# Substitutions in a minibinder against a DUF5615 domain-containing protein

The target was a DUF5615 domain-containing protein from Pseudonocardiales.

Target sequence: MTASLLLDEMFPHTLADTLRDKGHDVTAVLAMVELVGRDDATVLDAARAAGRCLVTENVRDFALLARYTRHAGILFVAARRWPKTRAALPRLANALHETVAAGRLPGPDDRRWLT

Starting binder sequence: LTESEVEEILDRFMRKRAKMFKRRRISYLKIFFALLSGKGGGSGDEDEDEDEDVSEDEYDAEAEMFKFNFEELKSLLMKRLQ

The two are predicted to dock like this:
Amino acid sequence: MTASLLLDEMFPHTLADTLRDKGHDVTAVLAMVELVGRDDATVLDAARAAGRCLVTENVRDFALLARYTRHAGILFVAARRWPKTRAALPRLANALHETVAAGRLPGPDDRRWLT
Amino acid sequence: LTESEVEEILDRFMRKRAKMFKRRRISYLKIFFALLSGKGGGSGDEDEDEDEDVSEDEYDAEAEMFKFNFEELKSLLMKRLQ
């Protein structure tokens, strides 16, 4: 049983490719032209409709939305802990992989921080 | 995709990104300064920031990743161009 993720558009689509190579069902907003640049509520609803946990650095906006909107889970990535440099992307990919493999993704309407 | 649709998607991406940078008031300007200077500029040209929210290293990372993501999106859209 694989977990399904949607990466927010702040993440490069190559991160999704890396996670798919690790066996996970992952897509990125940057690869979904209909979602690129859409407001956060639209993105969160698309993730919910597809049963995908949303991975995002935009903590404030999505935490606010999550109080009043159903979703399939939100995994928050702290920008200070997980810099998005090209040199650091493998470390971020590993952390996401470990979280999924360990069954530590948030469930529906729940939210967690990537650790 | 048509050229017009590609331009619309890129415009939406840029507008959303600019909106998010603007919410970090001073940090948005600092990111733009880092991009504009291209560094070739002065060493130590600007001392420490005022009461900034984001360190200089975080600015460089955000600008670099933004450029990388923009180029990835552009590449993907060009492959779908009719």

All structures and effects on binding described here were computed and have not been tested experimentally.

## F68I

Applied to the starting binder, F68I was predicted to favor binding. Phe68, in binder helix 3, had packed against target Pro12 and Arg86, whereas the smaller isoleucine touched only Arg86. Nearby, binder Glu64 gained packing with target Thr85 and a hydrogen bond to the Arg86 backbone, although the salt bridge from binder Glu62 to target Lys84 and the contact of binder Leu77 with target Val33 were lost. Removing the ring may have let the helix settle differently against the loop carrying Thr85. This design became the running best.

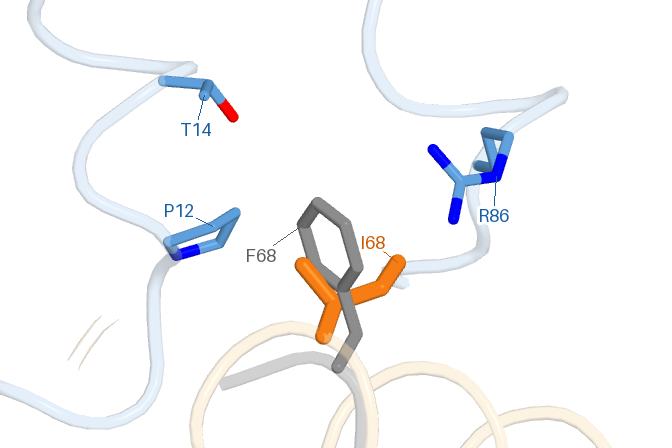
F68I is shown with the old side chain in gray, the new one in orange, and target Pro12, Thr14 and Arg86 in blue. Dashes in these pictures mark polar contacts in a single prediction; the text counts only contacts that most of the models share.

## R23A/R24E/E72R/L76F

Under R23A/R24E/E72R/L76F, predicted affinity moved sharply downward, and the binder could not be placed reliably. In helix 1, binder Arg23 had formed a salt bridge with target Asp61 and a hydrogen bond with Asn58, neither of which an alanine side chain can supply; Arg24 had only grazed the target. In helix 3, binder Glu72 had hydrogen-bonded to target His13 and Thr14, and Leu76 had packed against Ala31 and Val33. The charge reversal at position 72 was a plausible cause, but no substitution was isolated. The design was discarded.

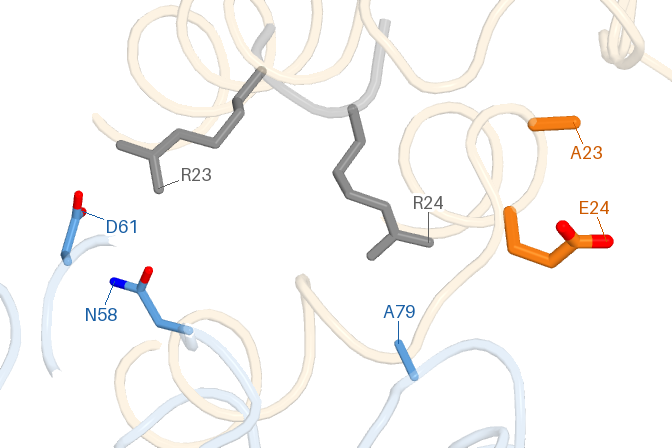
R23A and R24E are shown near target Asn58, Asp61 and Ala79, with the variant laid onto the earlier design's pose.

## R12W/R17V/E64Q/R80Y

When R12W/R17V/E64Q/R80Y was modeled, the complex was strongly destabilized, leaving its geometry uncertain. Binder Arg12, in helix 1, had hydrogen-bonded to the backbone of target Val33 and Val36, and binder Arg17 to that of Glu9. Arginine can donate to several carbonyls at once, which tryptophan does poorly and a valine side chain cannot do. In helix 3, binder Glu64 had contacted target Thr85 and Arg86, while Arg80 was peripheral. The individual effects could not be separated, and the running best was retained.

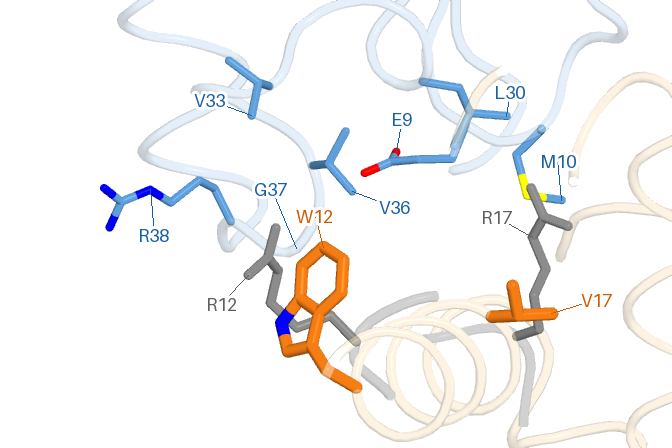
R12W and R17V are shown with target Glu9, Met10, Val33, Val36 and Arg38.

## F13K/R24V/A61S/M65E

In this model, F13K/R24V/A61S/M65E appeared to leave the binder much worse at binding the target, with no dependable docked arrangement. Binder Phe13, in helix 1, had covered target Leu30 and Val36, and Met65, in helix 3, had packed among Pro12, Lys84, Thr85 and Leu89. Placing charges at these largely nonpolar contacts probably carried a desolvation cost. Binder Arg24 and Ala61 had been marginal to the interface, so their replacement seemed a less likely explanation. None of the substitutions was kept.

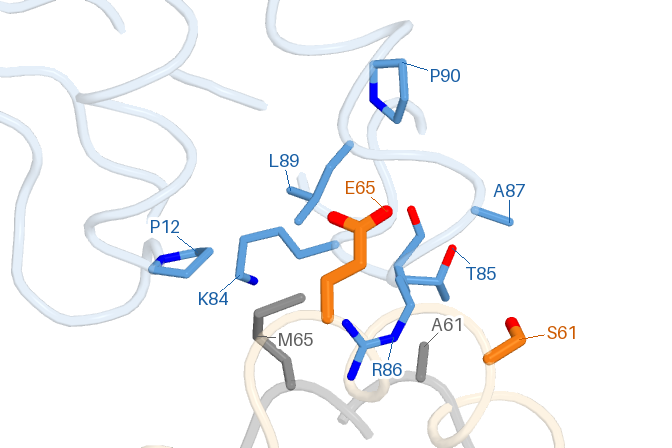
M65E and A61S are shown near target Pro12, Lys84, Thr85 and Leu89, with the variant laid onto the earlier design's pose.

## F13I/E64D

The binder bearing F13I/E64D was expected to adhere far less well than the running best, and its position on the target was unresolved. Isoleucine kept binder position 13 hydrophobic but lacked the reach and flat face of the ring that had rested on target Leu30 and Val36. Aspartate shortened the side chain at binder position 64, beside target Thr85 and Arg86. Either change could have been responsible, and both were dropped.

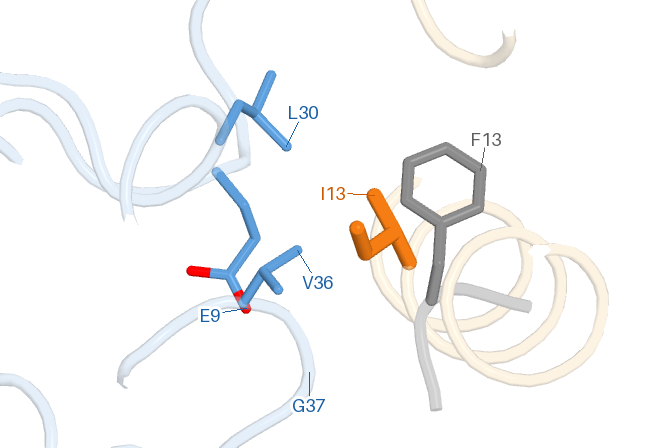
F13I is shown with target Glu9, Leu30, Val36 and Gly37.

## I9M/R23H

Applied to the running best, I9M/R23H was computed to disfavor binding strongly, and no trustworthy pose emerged. Binder Ile9, in helix 1, had packed against target Val33 and Val36, a surface that flexible methionine might fit less snugly. Histidine at binder position 23, being shorter than arginine and mostly uncharged, was unlikely to preserve the salt bridge to target Asp61. The two explanations could not be distinguished, and the pair was not adopted.

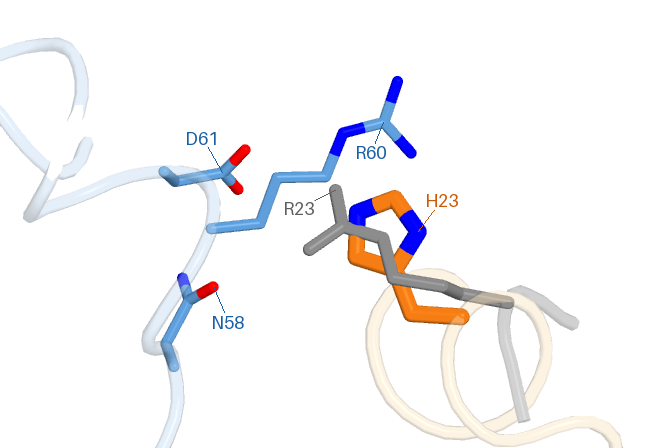
R23H is shown with target Asn58, Arg60 and Asp61.

## E58D

Under E58D, predicted affinity did not move appreciably. Glu58, in binder helix 3, had only brushed target Arg80 in the running best, and the shorter aspartate made no persistent contact. So peripheral a charge pair probably contributed little. Glu58 was retained.

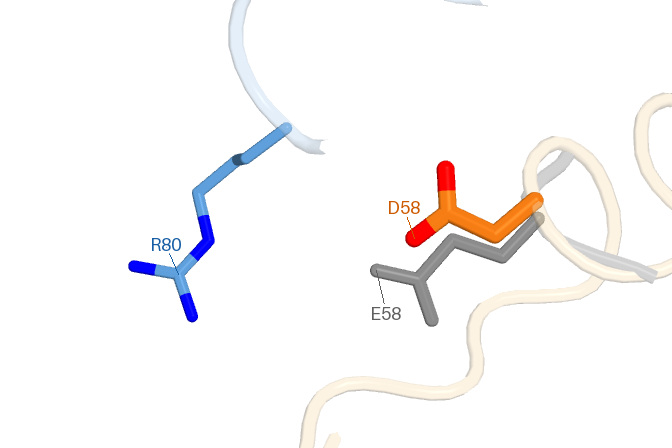
E58D is shown with target Arg80.

## R17Q/R23K/D60R/N69R

When R17Q/R23K/D60R/N69R was modeled, the complex was stabilized. In helix 3, binder Asn69 had hydrogen-bonded to the backbone of target Met10 and packed against Pro12 and Leu30. Arginine bonded to the Glu9 backbone instead and extended the packing to Met10 and Phe11, as suits a long aliphatic stem with a polar tip. Binder Gln17 gave up the bond that Arg17 had made to the same backbone, so position 69 apparently took over that role.

Binder Lys23 kept the salt bridge to target Asp61, without the former hydrogen bond to Asn58 or the close approach to the like-charged target Arg60. Binder position 60 stayed off the interface. Elsewhere, binder Glu64 lost its contacts, and binder Glu62 no longer lay close to target Glu57. The gain could be assigned only to the whole set, which became the running best.

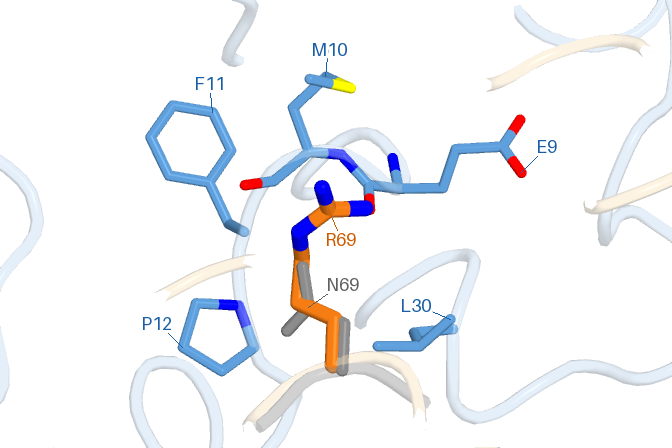
N69R is shown with target Glu9, Met10, Phe11, Pro12 and Leu30.

## I9V

In this model, I9V appeared to leave the binder no better or worse at binding the target. Valine, also branched and nonpolar, packed against target Val36 as isoleucine had, suggesting that the extra carbon was dispensable. New contacts of binder Leu1 with target Val33 and binder Arg24 with target Glu57 brought no evident benefit. Ile9 was kept.

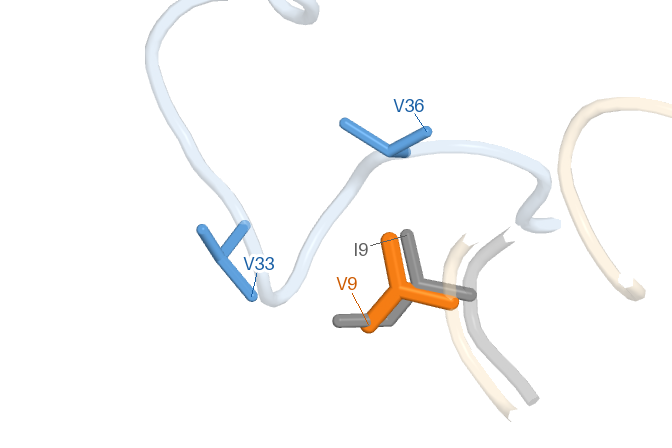
I9V is shown with target Val33 and Val36.

## R12S/R24Y/E58L/L76Q

The binder bearing R12S/R24Y/E58L/L76Q was predicted to hold the target much more weakly than the running best. Binder Ser12 touched only target Gly37, losing the arginine's hydrogen bonds to the Val33 and Val36 backbone. Polar Gln76 merely skimmed the patch at target Ala31 and Val33 that leucine had filled. Binder Leu58 could not form the salt bridge that Glu58 had made with target Arg80 in the running best, and binder Glu72 lost its bond to the Thr14 backbone.

Gains that included a hydrogen bond from binder Tyr24 to the target Glu57 backbone did not compensate. Positions 12 and 76 were the likeliest contributors, though neither was changed alone. The design was set aside.

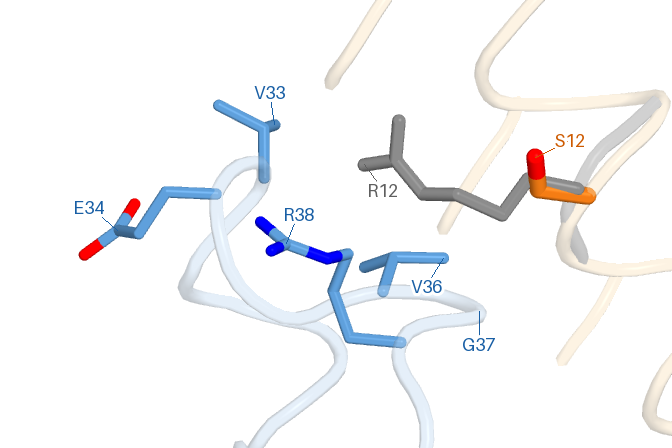
R12S is shown with target Val33, Glu34, Val36, Gly37 and Arg38.

## R69F

Applied to the running best, R69F was predicted to disfavor binding severely, and the model gave no credible placement. Binder Arg69 had combined packing against target Met10, Phe11, Pro12 and Leu30 with a hydrogen bond to the Glu9 backbone. Phenylalanine offered bulk but no side-chain donor. Since asparagine had also bonded to this stretch of backbone, the site appeared to need a polar group, although poor fit of the rigid ring was also possible. Arg69 remained.

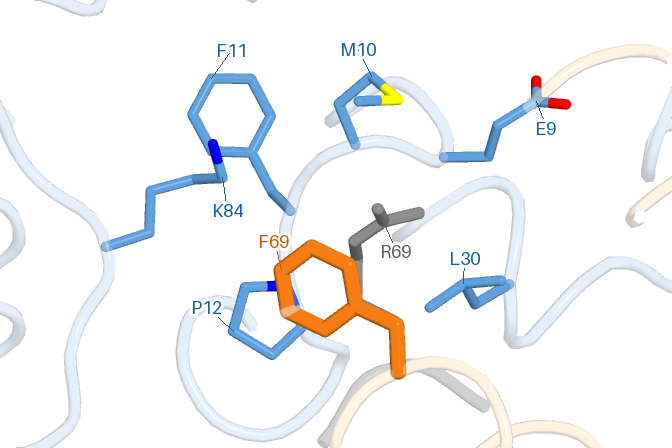
R69F is shown with target Glu9, Met10, Phe11, Pro12 and Leu30.

## F13I

Under F13I alone, computed affinity fell steeply, and the binding mode became uncertain. This isolated a substitution previously paired with E64D and showed that, on the current background, it was sufficient for a large predicted loss. Hydrophobicity alone was evidently not enough at binder position 13; the broad aromatic ring probably spanned target Leu30 and Val36 in a way that isoleucine could not. Phe13 was preserved.

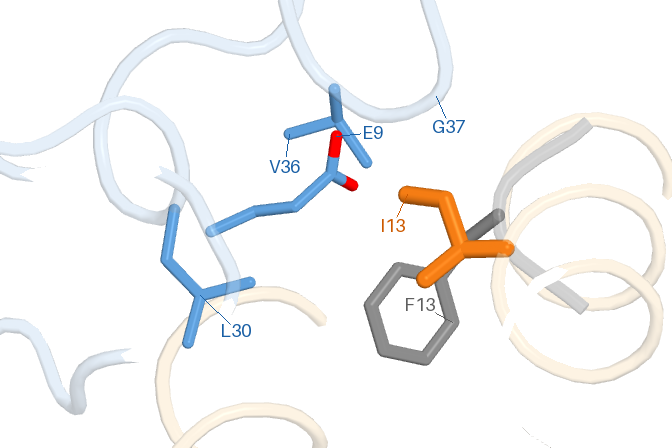
F13I is shown near target Leu30 and Val36, with the variant laid onto the earlier design's pose.

## R80M

When R80M was modeled, the stability of the complex was essentially unaffected. Binder Arg80, in helix 3, had lightly touched target Ala31 and Val33, and methionine packed against Val33. This nonpolar contact at the edge of the interface apparently added too little to matter. The running best was unchanged.

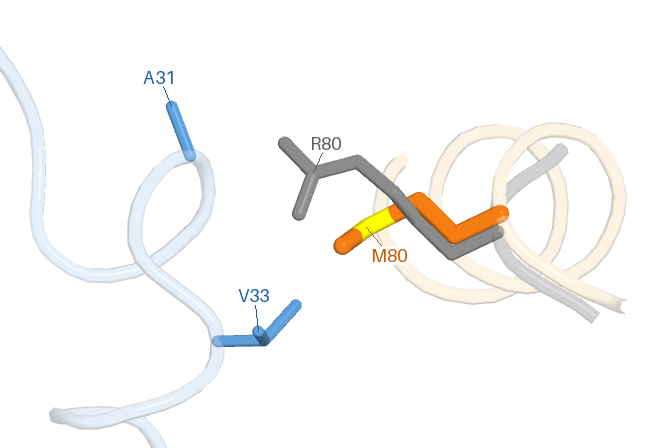
R80M is shown with target Ala31 and Val33.

## R69A/E72D

In this model, R69A/E72D appeared to leave the binder far worse at binding the target. Binder Ala69 lost the hydrogen bond to the target Glu9 backbone and nearly all the packing from Met10 to Pro12. Binder Asp72 bonded to both the backbone and side chain of target His13, but no longer reached Pro12 or the Thr14 backbone. Both side chains had been shortened over one continuous target segment, which probably left it poorly covered. Their separate contributions were unknown, and neither was carried forward.

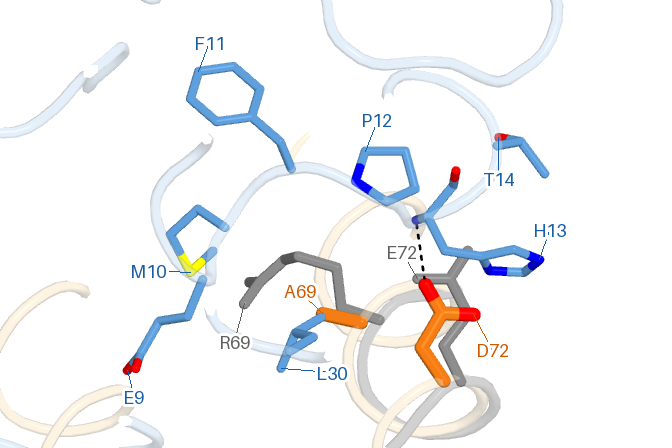
R69A and E72D are shown with target Glu9 through Thr14 and Leu30.

## A61K/L76I

The binder bearing A61K/L76I was expected to grip the target better than the running best. In helix 3, Lys61 packed against target Thr85, which alanine had scarcely reached. Binder Ile76 kept the contact with target Ala31 but gave up Val33, against which binder Leu77 now packed. Binder Arg80 also gained a hydrogen bond to the Ala31 backbone. The longer lysine and a rearranged nonpolar patch could each have helped, and the pair was carried forward as the running best.

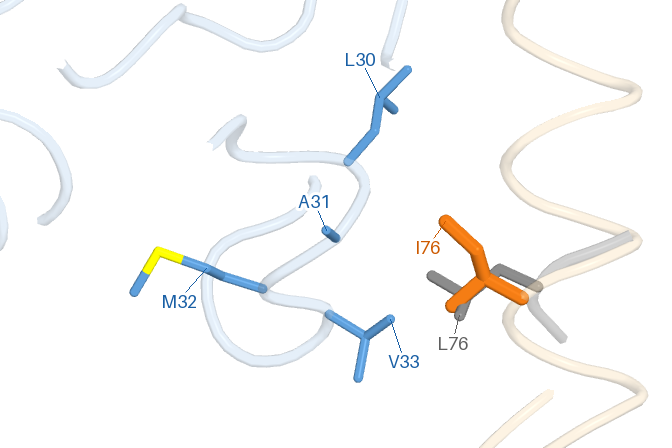
L76I is shown with target Leu30, Ala31, Met32 and Val33.

## E72Q/I76W

Applied to the running best, E72Q/I76W was computed to disfavor binding. Binder Gln72 still contacted target Pro12 and His13 but lost the bond to the Thr14 backbone. These residues lie at the start of a target helix, where free backbone amides generally favor a carboxylate over a neutral group. Binder Trp76 reached both Ala31 and Val33, yet binder Arg69 lost its contacts with target Glu9 and Phe11, and binder Met65 its contact with Leu89. The large ring may have displaced helix 3, and the renewed contacts of binder Glu64 did not offset the losses. Both substitutions were rejected.

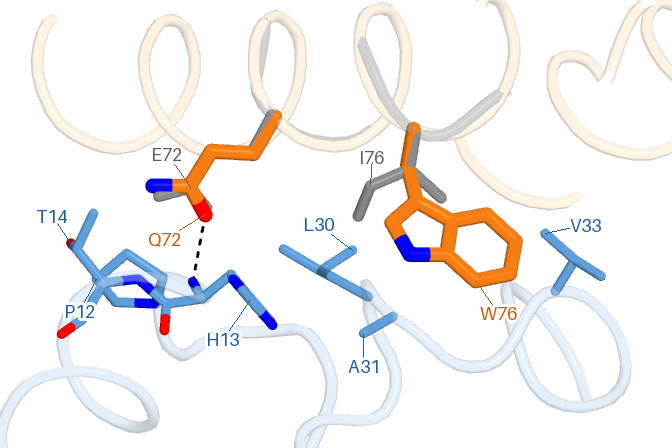
E72Q and I76W are shown with target Pro12, His13, Thr14, Ala31 and Val33.

## F21Y/F33A

Under F21Y/F33A, predicted affinity moved upward. Neither binder position 21, in helix 1, nor position 33, in helix 2, made lasting contact with the target before or after substitution. The only gain was packing of binder Ile76 against target His13. The contacts did not adequately explain the result, and an indirect effect through the binder's own fold remained conjectural. This design became the running best.

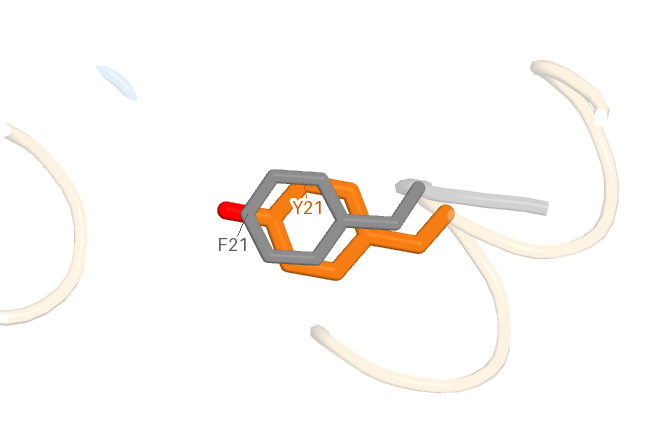
F21Y is shown with no target residue close enough to be drawn.

## Final design and interface requirements

The best design overall carried R17Q/F21Y/R23K/F33A/D60R/A61K/F68I/N69R/L76I. It was predicted to bind far better than the starting binder, and its interface was modeled with confidence.

Final binder sequence: LTESEVEEILDRFMRKQAKMYKKRRISYLKIFAALLSGKGGGSGDEDEDEDEDVSEDEYRKEAEMFKIRFEELKSILMKRLQ

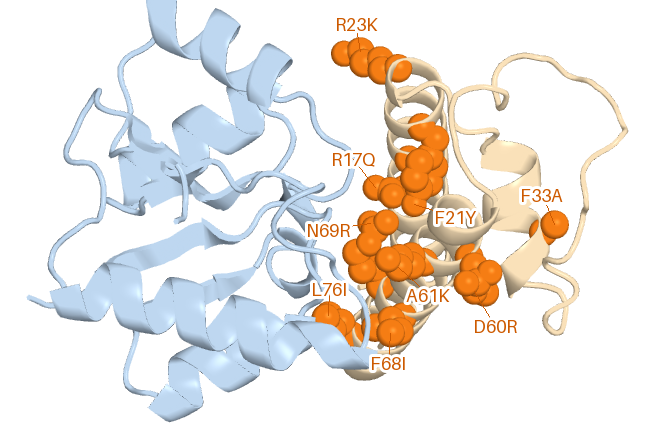
The whole final complex is shown with the target in pale blue, the binder in pale orange, and side chains that differ from the start as orange spheres.

The predictions favored a binder that covered the nonpolar patch at target Leu30, Ala31, Val33 and Val36 while hydrogen-bonding to the exposed backbone around it. In helix 1, this meant phenylalanine at position 13, isoleucine or valine at 9, and arginine at 12 to reach the Val33 and Val36 backbone. Binder Lys16, which was never varied, paired with target Glu9 and Asp40, and a positive residue at binder position 23 paired with Asp61.

In helix 3, the favored designs had arginine at position 69 along target Glu9 to Pro12, glutamate at 72 against the His13 and Thr14 backbone, and methionine at 65 between Pro12 and Leu89. Aliphatic residues at binder positions 73, 76 and 77 completed the patch, Lys61 rested on target Thr85, and isoleucine was preferred to phenylalanine at 68. Positions 58 and 80 tolerated the individual substitutions tried.

The clearest changes to avoid were isoleucine at position 13 and phenylalanine at 69, each of which alone caused a large predicted loss. Evidence from combined substitutions also argued, less directly, against charges at 13 or 65, truncation at 69, replacement of Arg12 or Glu72, loss of the positive charge at 23, and polar or aromatic residues at 76.